A minibinder for the regulatory subunit of acetolactate synthase 3

A phenylalanine on a beta strand near the start of the target offers a broad aromatic ring, in a neighbourhood of both hydrophobic and charged side chains. The target is the acetolactate synthase 3 regulatory subunit from Planctomycetota, and the binder is a helical protein of 70 residues.

Target sequence: MKIQQLSVFLENKPGQMAAVFDILGKSSVNIITMSTADTEQFGILRIITPEWEKAKTVLEKGQFVVNLTPVIAIQVPHKPGGLSSILALFQNQGINIEYMYAFPCAHTTEAVLIARFEDPCNVADVINATSDFKILSEADVFKEKKSCEIQS

Starting binder sequence: GPEAVDAAAQQFKDLLDTLDENSPDFLSEAVDKFDQLLAELGSSEDNRDFIRLLRNSGHVKAAEFVRRIT

Folding the sequences together gives this model.
Amino acid sequence: MKIQQLSVFLENKPGQMAAVFDILGKSSVNIITMSTADTEQFGILRIITPEWEKAKTVLEKGQFVVNLTPVIAIQVPHKPGGLSSILALFQNQGINIEYMYAFPCAHTTEAVLIARFEDPCNVADVINATSDFKILSEADVFKEKKSCEIQS
Amino acid sequence: GPEAVDAAAQQFKDLLDTLDENSPDFLSEAVDKFDQLLAELGSSEDNRDFIRLLRNSGHVKAAEFVRRIT
Repeated sequence: MKIQQLSVFLENKPGQMAAVFDILGKSSVNIITMSTADTEQFGILRIITPEWEKAKTVLEKGQFVVNLTPVIAIQVPHKPGGLSSILALFQNQGINIEYMYAFPCAHTTEAVLIARFEDPCNVADVINATSDFKILSEADVFKEKKSCEIQS
Repeated sequence: GPEAVDAAAQQFKDLLDTLDENSPDFLSEAVDKFDQLLAELGSSEDNRDFIRLLRNSGHVKAAEFVRRIT
């Protein structure tokens, strides 16, 4: 089960990220979470949003290069040792993570880990064998964020 | 310009065809050449066209490289 992430290519020059957020804001695109990765010559802005089709369209009209990248969302206990526990599990099972980022949910003791795996084949089976971690659907991720925004 | 973008894309595809996809050095060598070509193109428009061309090309290694770095 995979979620679509937007991967937005950024030139290594000022104003690129601000322009992305301006375009998304003017198009009423809600951002659940985001993360950045940088190289010497370019950056990647990673975005999770319910409106990912609209977001891709408006950013491409703004001349940005955008890719849709499938990622996995995992519910993790939001407490000391929660992240180290899932990382230890992945190491024990020989599962390599290409990258990850996380966001907390304001009204639970849980967090959502967004991750891309080199080989995602067995990730669901490994997680489903646990009692502490849960693979989340797109609906789960988008419903969780909307509930938090409504209460806030 | 269009000619510079096409030349950069061909150089990148040619490099990837010489590399062993299973080598531990594959990604680092590909990234080094990619960064060199971005610097040589020098403009935001050409860089975007270069990446878009690679992403949408029929060249499997180049398209997969773009997917891997994003």

Every structure and every effect on binding described here comes from computation, not experiment. Each mutant is made from the running best and compared with it, beginning with the starting design, which has no reliably modelled position on the target.

Once Asp35Ile is adopted in the binder's second helix, the binder is predicted to hold the target more loosely. Neither version docks convincingly, so contacts cannot explain the difference, and the mutation is dropped.

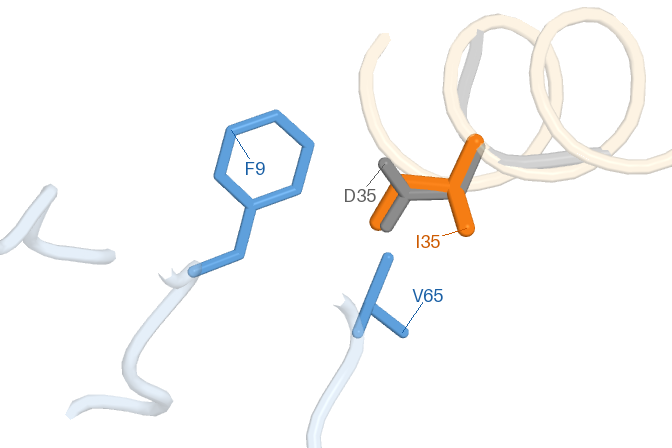
Asp35Ile near target Phe9 and Val65, with the old binder laid onto the new pose, the old side chain gray, the new one orange and target residues blue. Throughout, dashed lines are the polar contacts of just the one model drawn; the text follows the consensus of the predictions, so the two can differ.

The modelled interface after Arg67His, in the fourth helix, is plausibly less stable. The placement is again uncertain on both sides of the comparison, leaving the cause unknown, and the arginine stays.

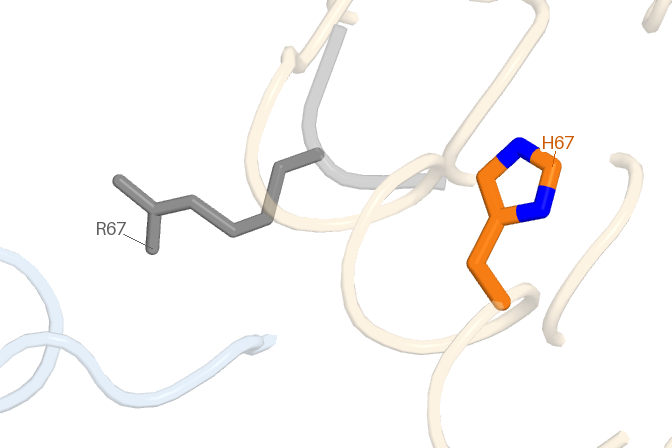
Arg67His, with the old binder laid onto the new pose and no target residue close enough to draw.

The predicted outcome for Ala39Lys, against the running best, is a gain. A credible complex now appears, with the lysine in the second helix lying against target Gln41. Its long side chain may supply reach that alanine lacks, although this contact hardly explains the whole change. The mutant becomes the running best.

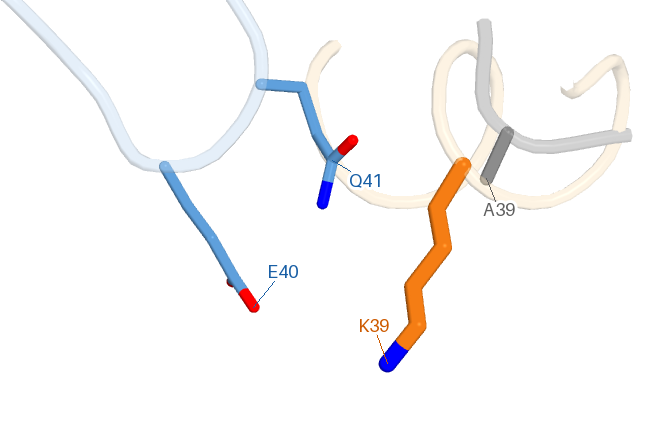
Ala39Lys with target Glu40 and Gln41.

In mutant Arg55Leu, computed target binding is greatly enhanced. The arginine, in the third helix, hydrogen bonds to target Asn67 and the backbone of Val66, whereas leucine rests against Phe9 and Asn67. Elsewhere, binder Arg67 gains a salt bridge to target Glu98, the Ile69 backbone bonds to target Arg46, and Val31 meets target Thr39, while binder Thr70 loses a hydrogen bond to target Thr69. Covering the aromatic ring with a hydrophobic side chain seems worth more than the polar bonds surrendered. Leu55 is carried forward.

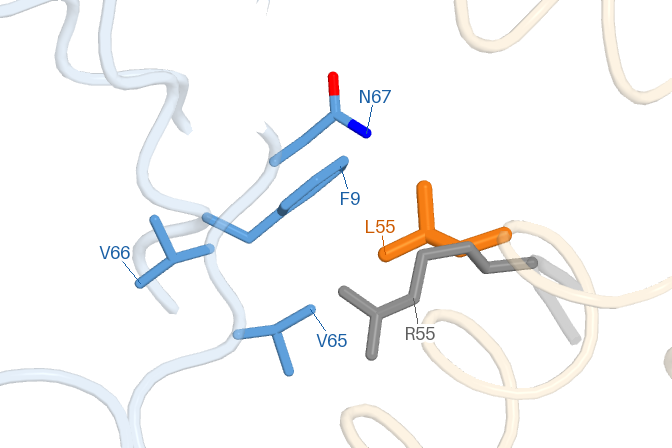
Arg55Leu with target Phe9, Val65, Val66 and Asn67.

Asp35Thr is predicted to be affinity-neutral. Threonine keeps the aspartate's packing against target Gln41 but not its hydrogen bond to Thr39, and binder Val31 and Leu38 lose their contacts with Thr39 and Gln41 respectively. These interactions appear dispensable, but the running best is unchanged.

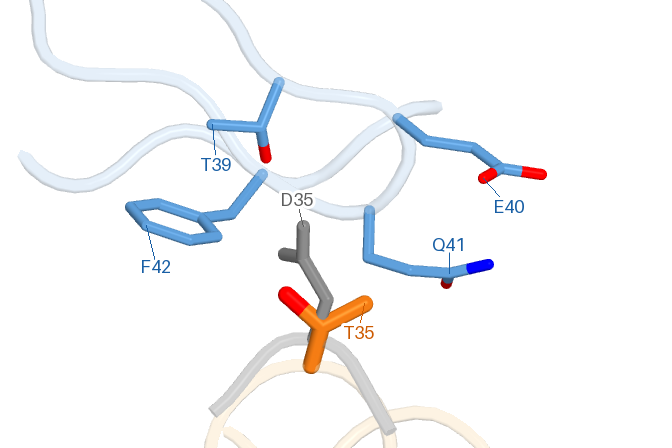
Asp35Thr with target Thr39, Glu40, Gln41 and Phe42.

Asp35Arg, compared with the running best, produces looser predicted binding. Arginine finds no lasting partner, giving up both Thr39 and Gln41 on the target. Binder Ser44 and Arg48 also lose hydrogen bonds to target Lys13 and Gln63 and settle against Glu11. A long side chain may fit poorly beside this target loop, and it is not kept.

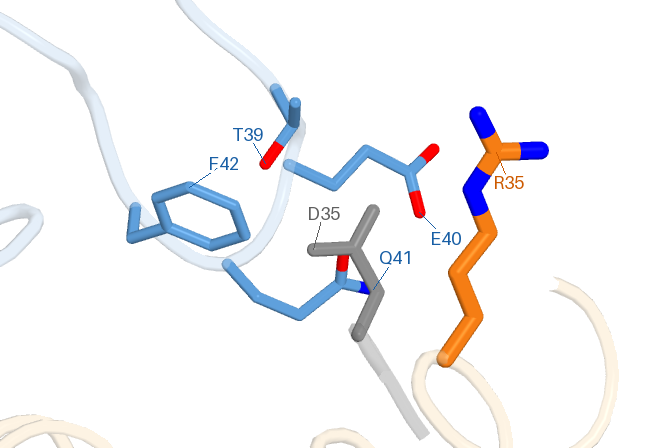
Asp35Arg with target Thr39, Glu40, Gln41 and Phe42.

With Arg67Asn in place, the binder is expected to bind much more loosely. The arginine forms a salt bridge with target Glu98, despite lying near the like charge of Arg116. Asparagine retains the backbone bond to Arg116 and adds a hydrogen bond to the target's Asn67, but the bridge disappears, and binder Leu55 leaves Phe9. A long, positive side chain probably steadies the fourth helix, so arginine remains.

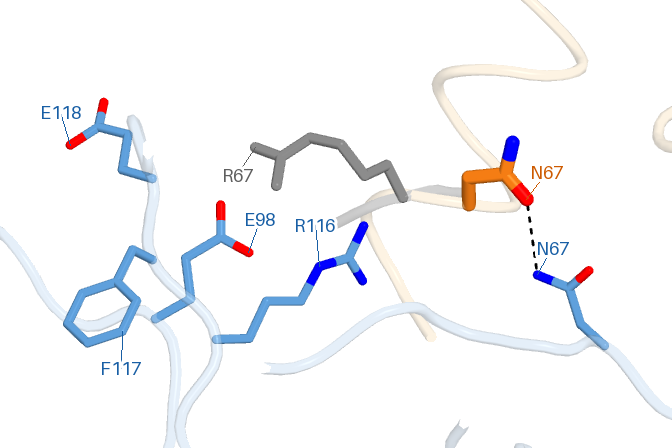
Arg67Asn with target Asn67, Glu98, Arg116, Phe117 and Glu118.

After Arg68Tyr, the modelled interface is plausibly far less stable. This neighbouring arginine also pairs with target Glu98, while the tyrosine makes only a backbone hydrogen bond to Arg116. Binder Val31 and Asp35 lose target Thr39 as well. An uncharged ring apparently cannot replace the ion pair, and the mutant is discarded.

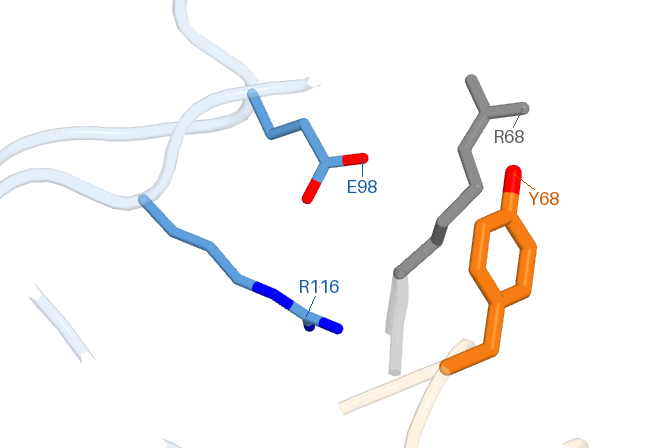
Arg68Tyr with target Glu98 and Arg116.

The computed outcome for Arg48Ala is a large loss. From the third helix, arginine forms a salt bridge with target Glu11, hydrogen bonds to the Gln63 backbone and lies along Gln63 and Val65. Alanine only grazes the latter pair, and binder Leu55 slips off Phe9. Both charge and length are likely to matter, though this mutation cannot separate them. Arg48 is retained.

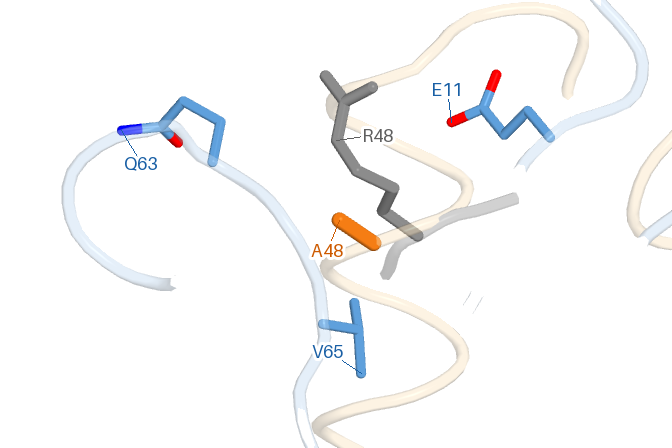
Arg48Ala with target Glu11, Gln63 and Val65.

Mutant Leu55Ala shows sharply diminished binding in the model. Alanine no longer reaches target Phe9 and scarcely meets Asn67, with no contact changes noted elsewhere. This suggests that the earlier benefit of leucine comes from its own hydrophobic bulk, beyond simply removing arginine. Leucine stays.

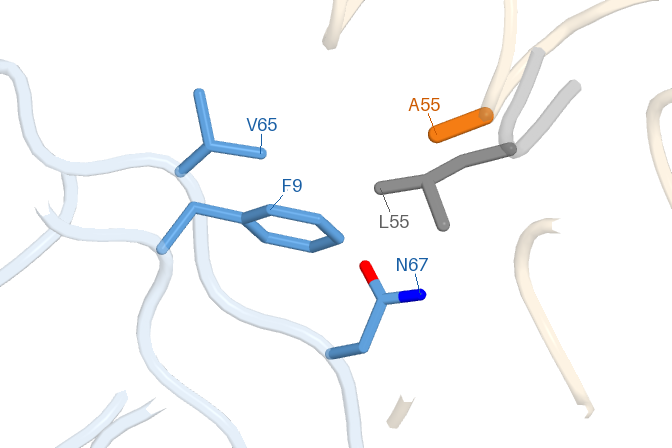
Leu55Ala with target Phe9, Val65 and Asn67.

Ile51Thr is predicted to be strongly affinity-reducing. Isoleucine, one helical turn from Leu55, packs against target Phe9 and Val65, but the smaller, more polar threonine keeps only Phe9. Binder Leu55 also loses that ring, and Arg67 loses its bridge to target Glu98. Ile51 appears to seat the third helix on this hydrophobic patch and is retained.

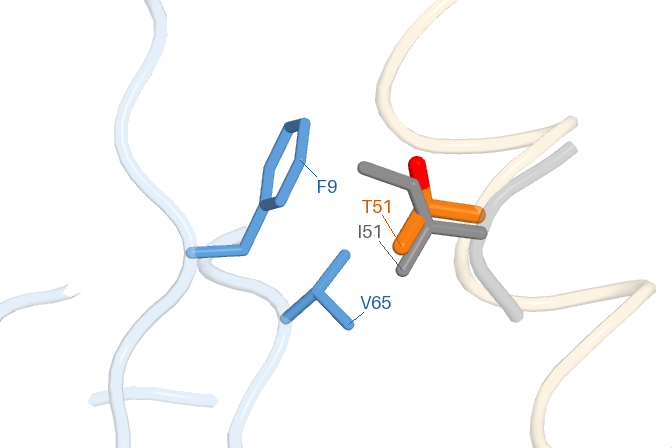
Ile51Thr with target Phe9 and Val65.

Asp35Leu gives looser computed binding than the running best. Leucine forfeits the hydrogen bond to target Thr39 and merely brushes Gln41 and Phe42, while binder Ser44 and Arg48 shift as they do with Asp35Arg. Together with the isoleucine and arginine results, this suggests that bulky or hydrophobic side chains suit the position poorly. The mutation is dropped.

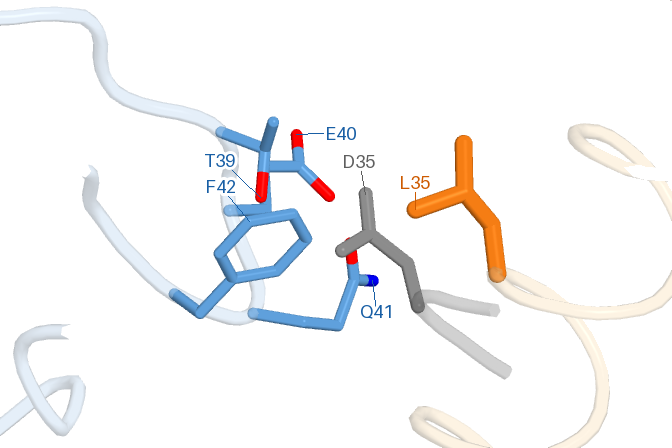
Asp35Leu with target Thr39, Glu40, Gln41 and Phe42.

Once Ile51His is introduced, the binder is predicted to bind far more loosely. The packing on target Phe9 and Val65 gives way to a complex with no dependable arrangement at all. Like threonine, the polar imidazole seems a poor substitute for an aliphatic side chain here, and isoleucine stays.

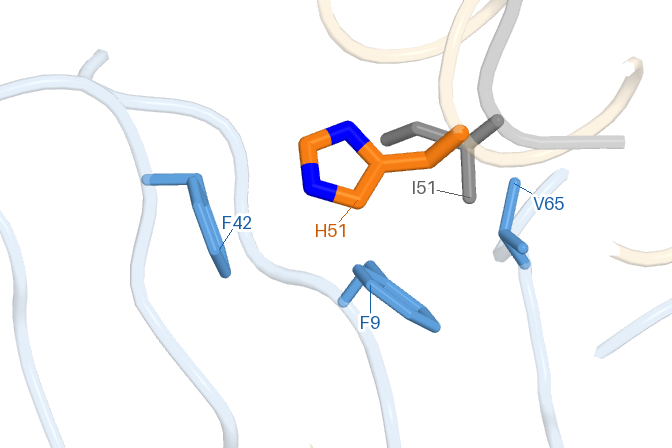
Ile51His with target Phe9, Phe42 and Val65.

The interface modelled after Arg68Asn is plausibly much less stable. As with tyrosine, a backbone bond to target Arg116 replaces the salt bridge to Glu98, and here binder Ile51 also parts from target Val65. Neutral replacements of very different shape thus fare alike, pointing to the charge of Arg68, which is kept.

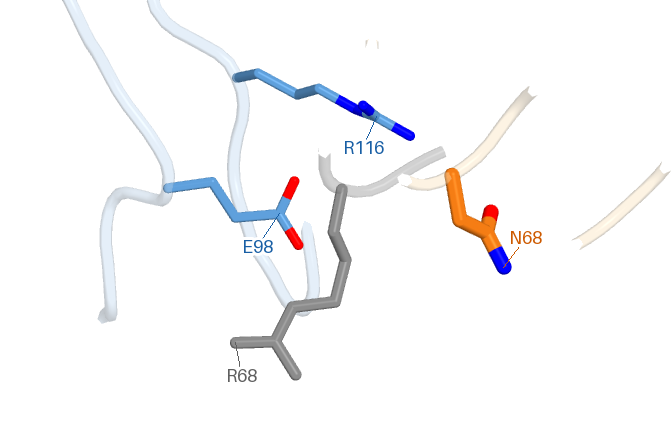
Arg68Asn with target Glu98 and Arg116.

For Arg52Met, in the third helix, the predicted outcome is a wash. Methionine preserves the packing on target Val65 but loses the hydrogen bond to the Gln63 backbone, and binder Arg48 loses its bridge to target Glu11. The arginine's hydrocarbon stem may be its useful part. The running best stands.

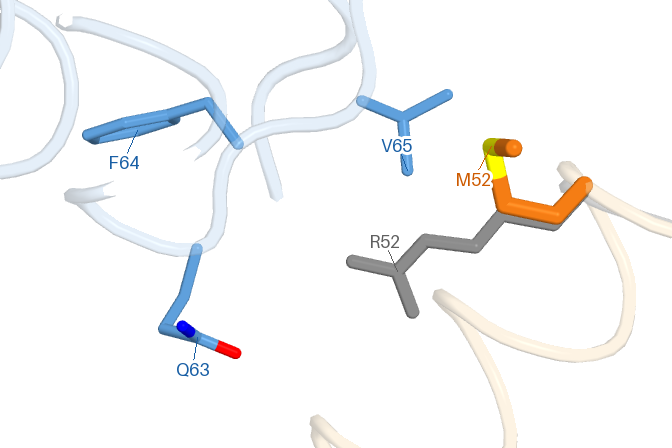
Arg52Met with target Gln63, Phe64 and Val65.

In mutant Asp35Ser, predicted target binding is enhanced. Serine packs against target Gln41 without the aspartate's hydrogen bond to Thr39, and binder Val31 and Leu38 lose their contacts with that loop. A small polar residue may fit more comfortably, but threonine shows the same contact changes without a gain, so the contacts leave the advantage unexplained. Ser35 joins the running best.

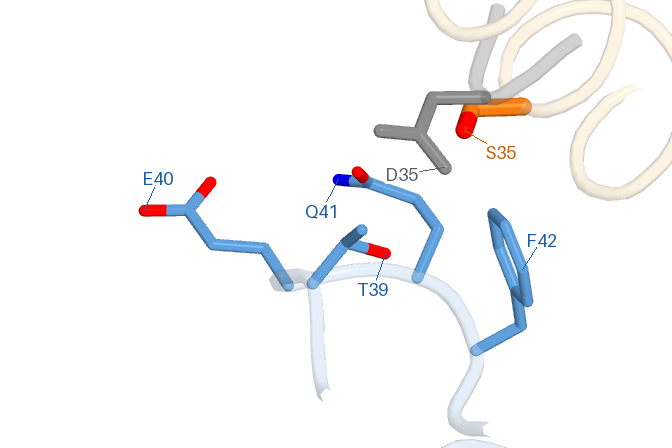
Asp35Ser with target Thr39, Glu40, Gln41 and Phe42.

Thr70Leu, at the binder's C terminus, is computed to be strongly affinity-reducing. Both residues make backbone hydrogen bonds to target Gln5, Ser7, Arg46 and Tyr99 and pack on Ser7 and Asn67, but leucine trades Phe9 for Ile44. Binder Leu55 also loses Phe9, and Arg67 its bridge to target Glu98. The larger side chain probably displaces its neighbours, and threonine is kept.

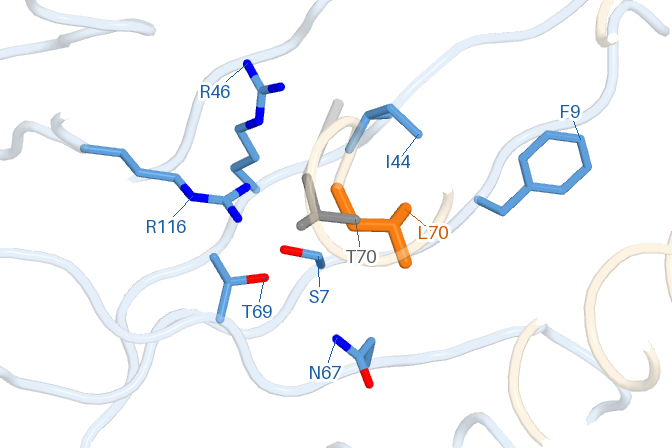
Thr70Leu with target Ser7, Phe9, Ile44, Arg46, Asn67, Thr69 and Arg116.

Ser28Ala produces predicted binding equivalent to that of the running best. Neither side chain at this second-helix position holds a persistent contact with the target, which fits the lack of effect. The mutation is not adopted.

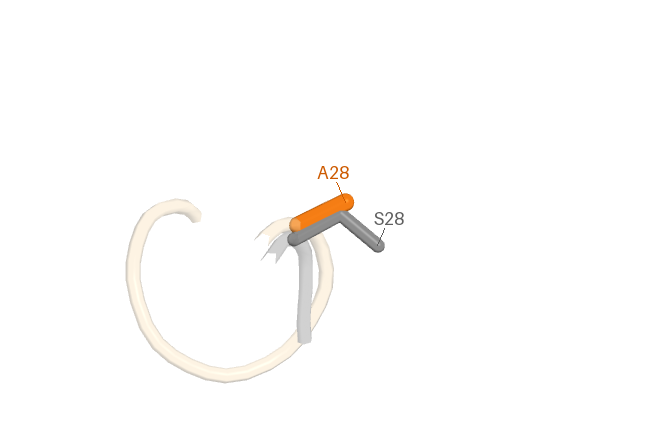
Ser28Ala, with no target residue close enough to draw.

When Arg52Met is made in the Ser35 background, the binder is expected to bind about as before. Both residues simply pack on target Val65. Binder Arg48 again loses its bridge to target Glu11, and Leu55 loses Phe9, so the contacts do not fully account for the unchanged result. Arginine remains.

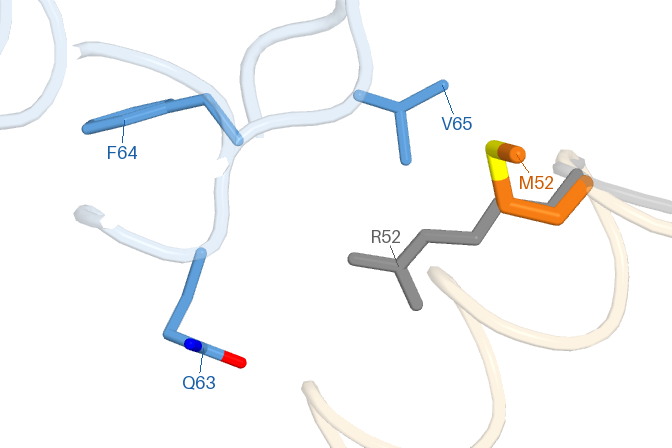
Arg52Met in the Ser35 background, with target Gln63, Phe64 and Val65.

The best design overall is Asp35Ser + Ala39Lys + Arg55Leu. It is predicted to bind far better than the starting design, and its interface is modelled with confidence.

Final binder sequence: GPEAVDAAAQQFKDLLDTLDENSPDFLSEAVDKFSQLLKELGSSEDNRDFIRLLLNSGHVKAAEFVRRIT

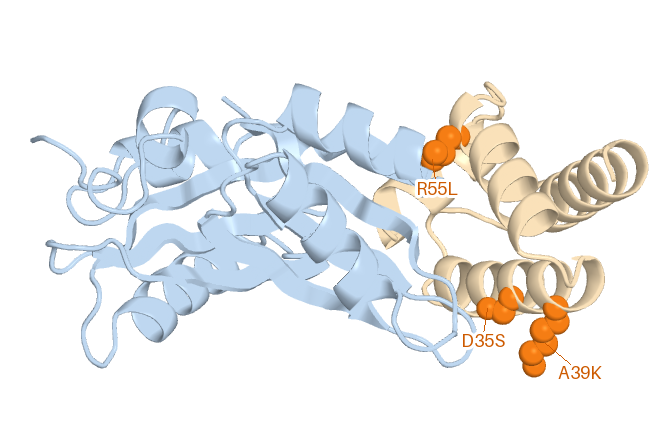
The final complex, with the target pale blue, the binder pale orange and the side chains that differ from the start as orange spheres.

The predictions favor a hydrophobic centre on target Phe9 and Val65, served by sizeable aliphatic side chains at binder positions 51 and 55, with Phe34, Leu38 and Ile69 covering the nearby target Phe42. Around it they favor arginines, at binder position 48 facing target Glu11 and Gln63, and at 67 and 68 facing Glu98. Position 70 does better with a compact threonine than with leucine, its backbone held by target Gln5, Ser7, Arg46 and Tyr99. Beside target Gln41, the preferred binder residues are lysine at 39 and a small polar serine at 35, while 52 tolerates methionine and 28 alanine. The changes to avoid, on these predictions, are shrinking or adding polarity to the hydrophobic centre, removing the arginines at 48, 67 and 68, and adding bulk at 35 or 70.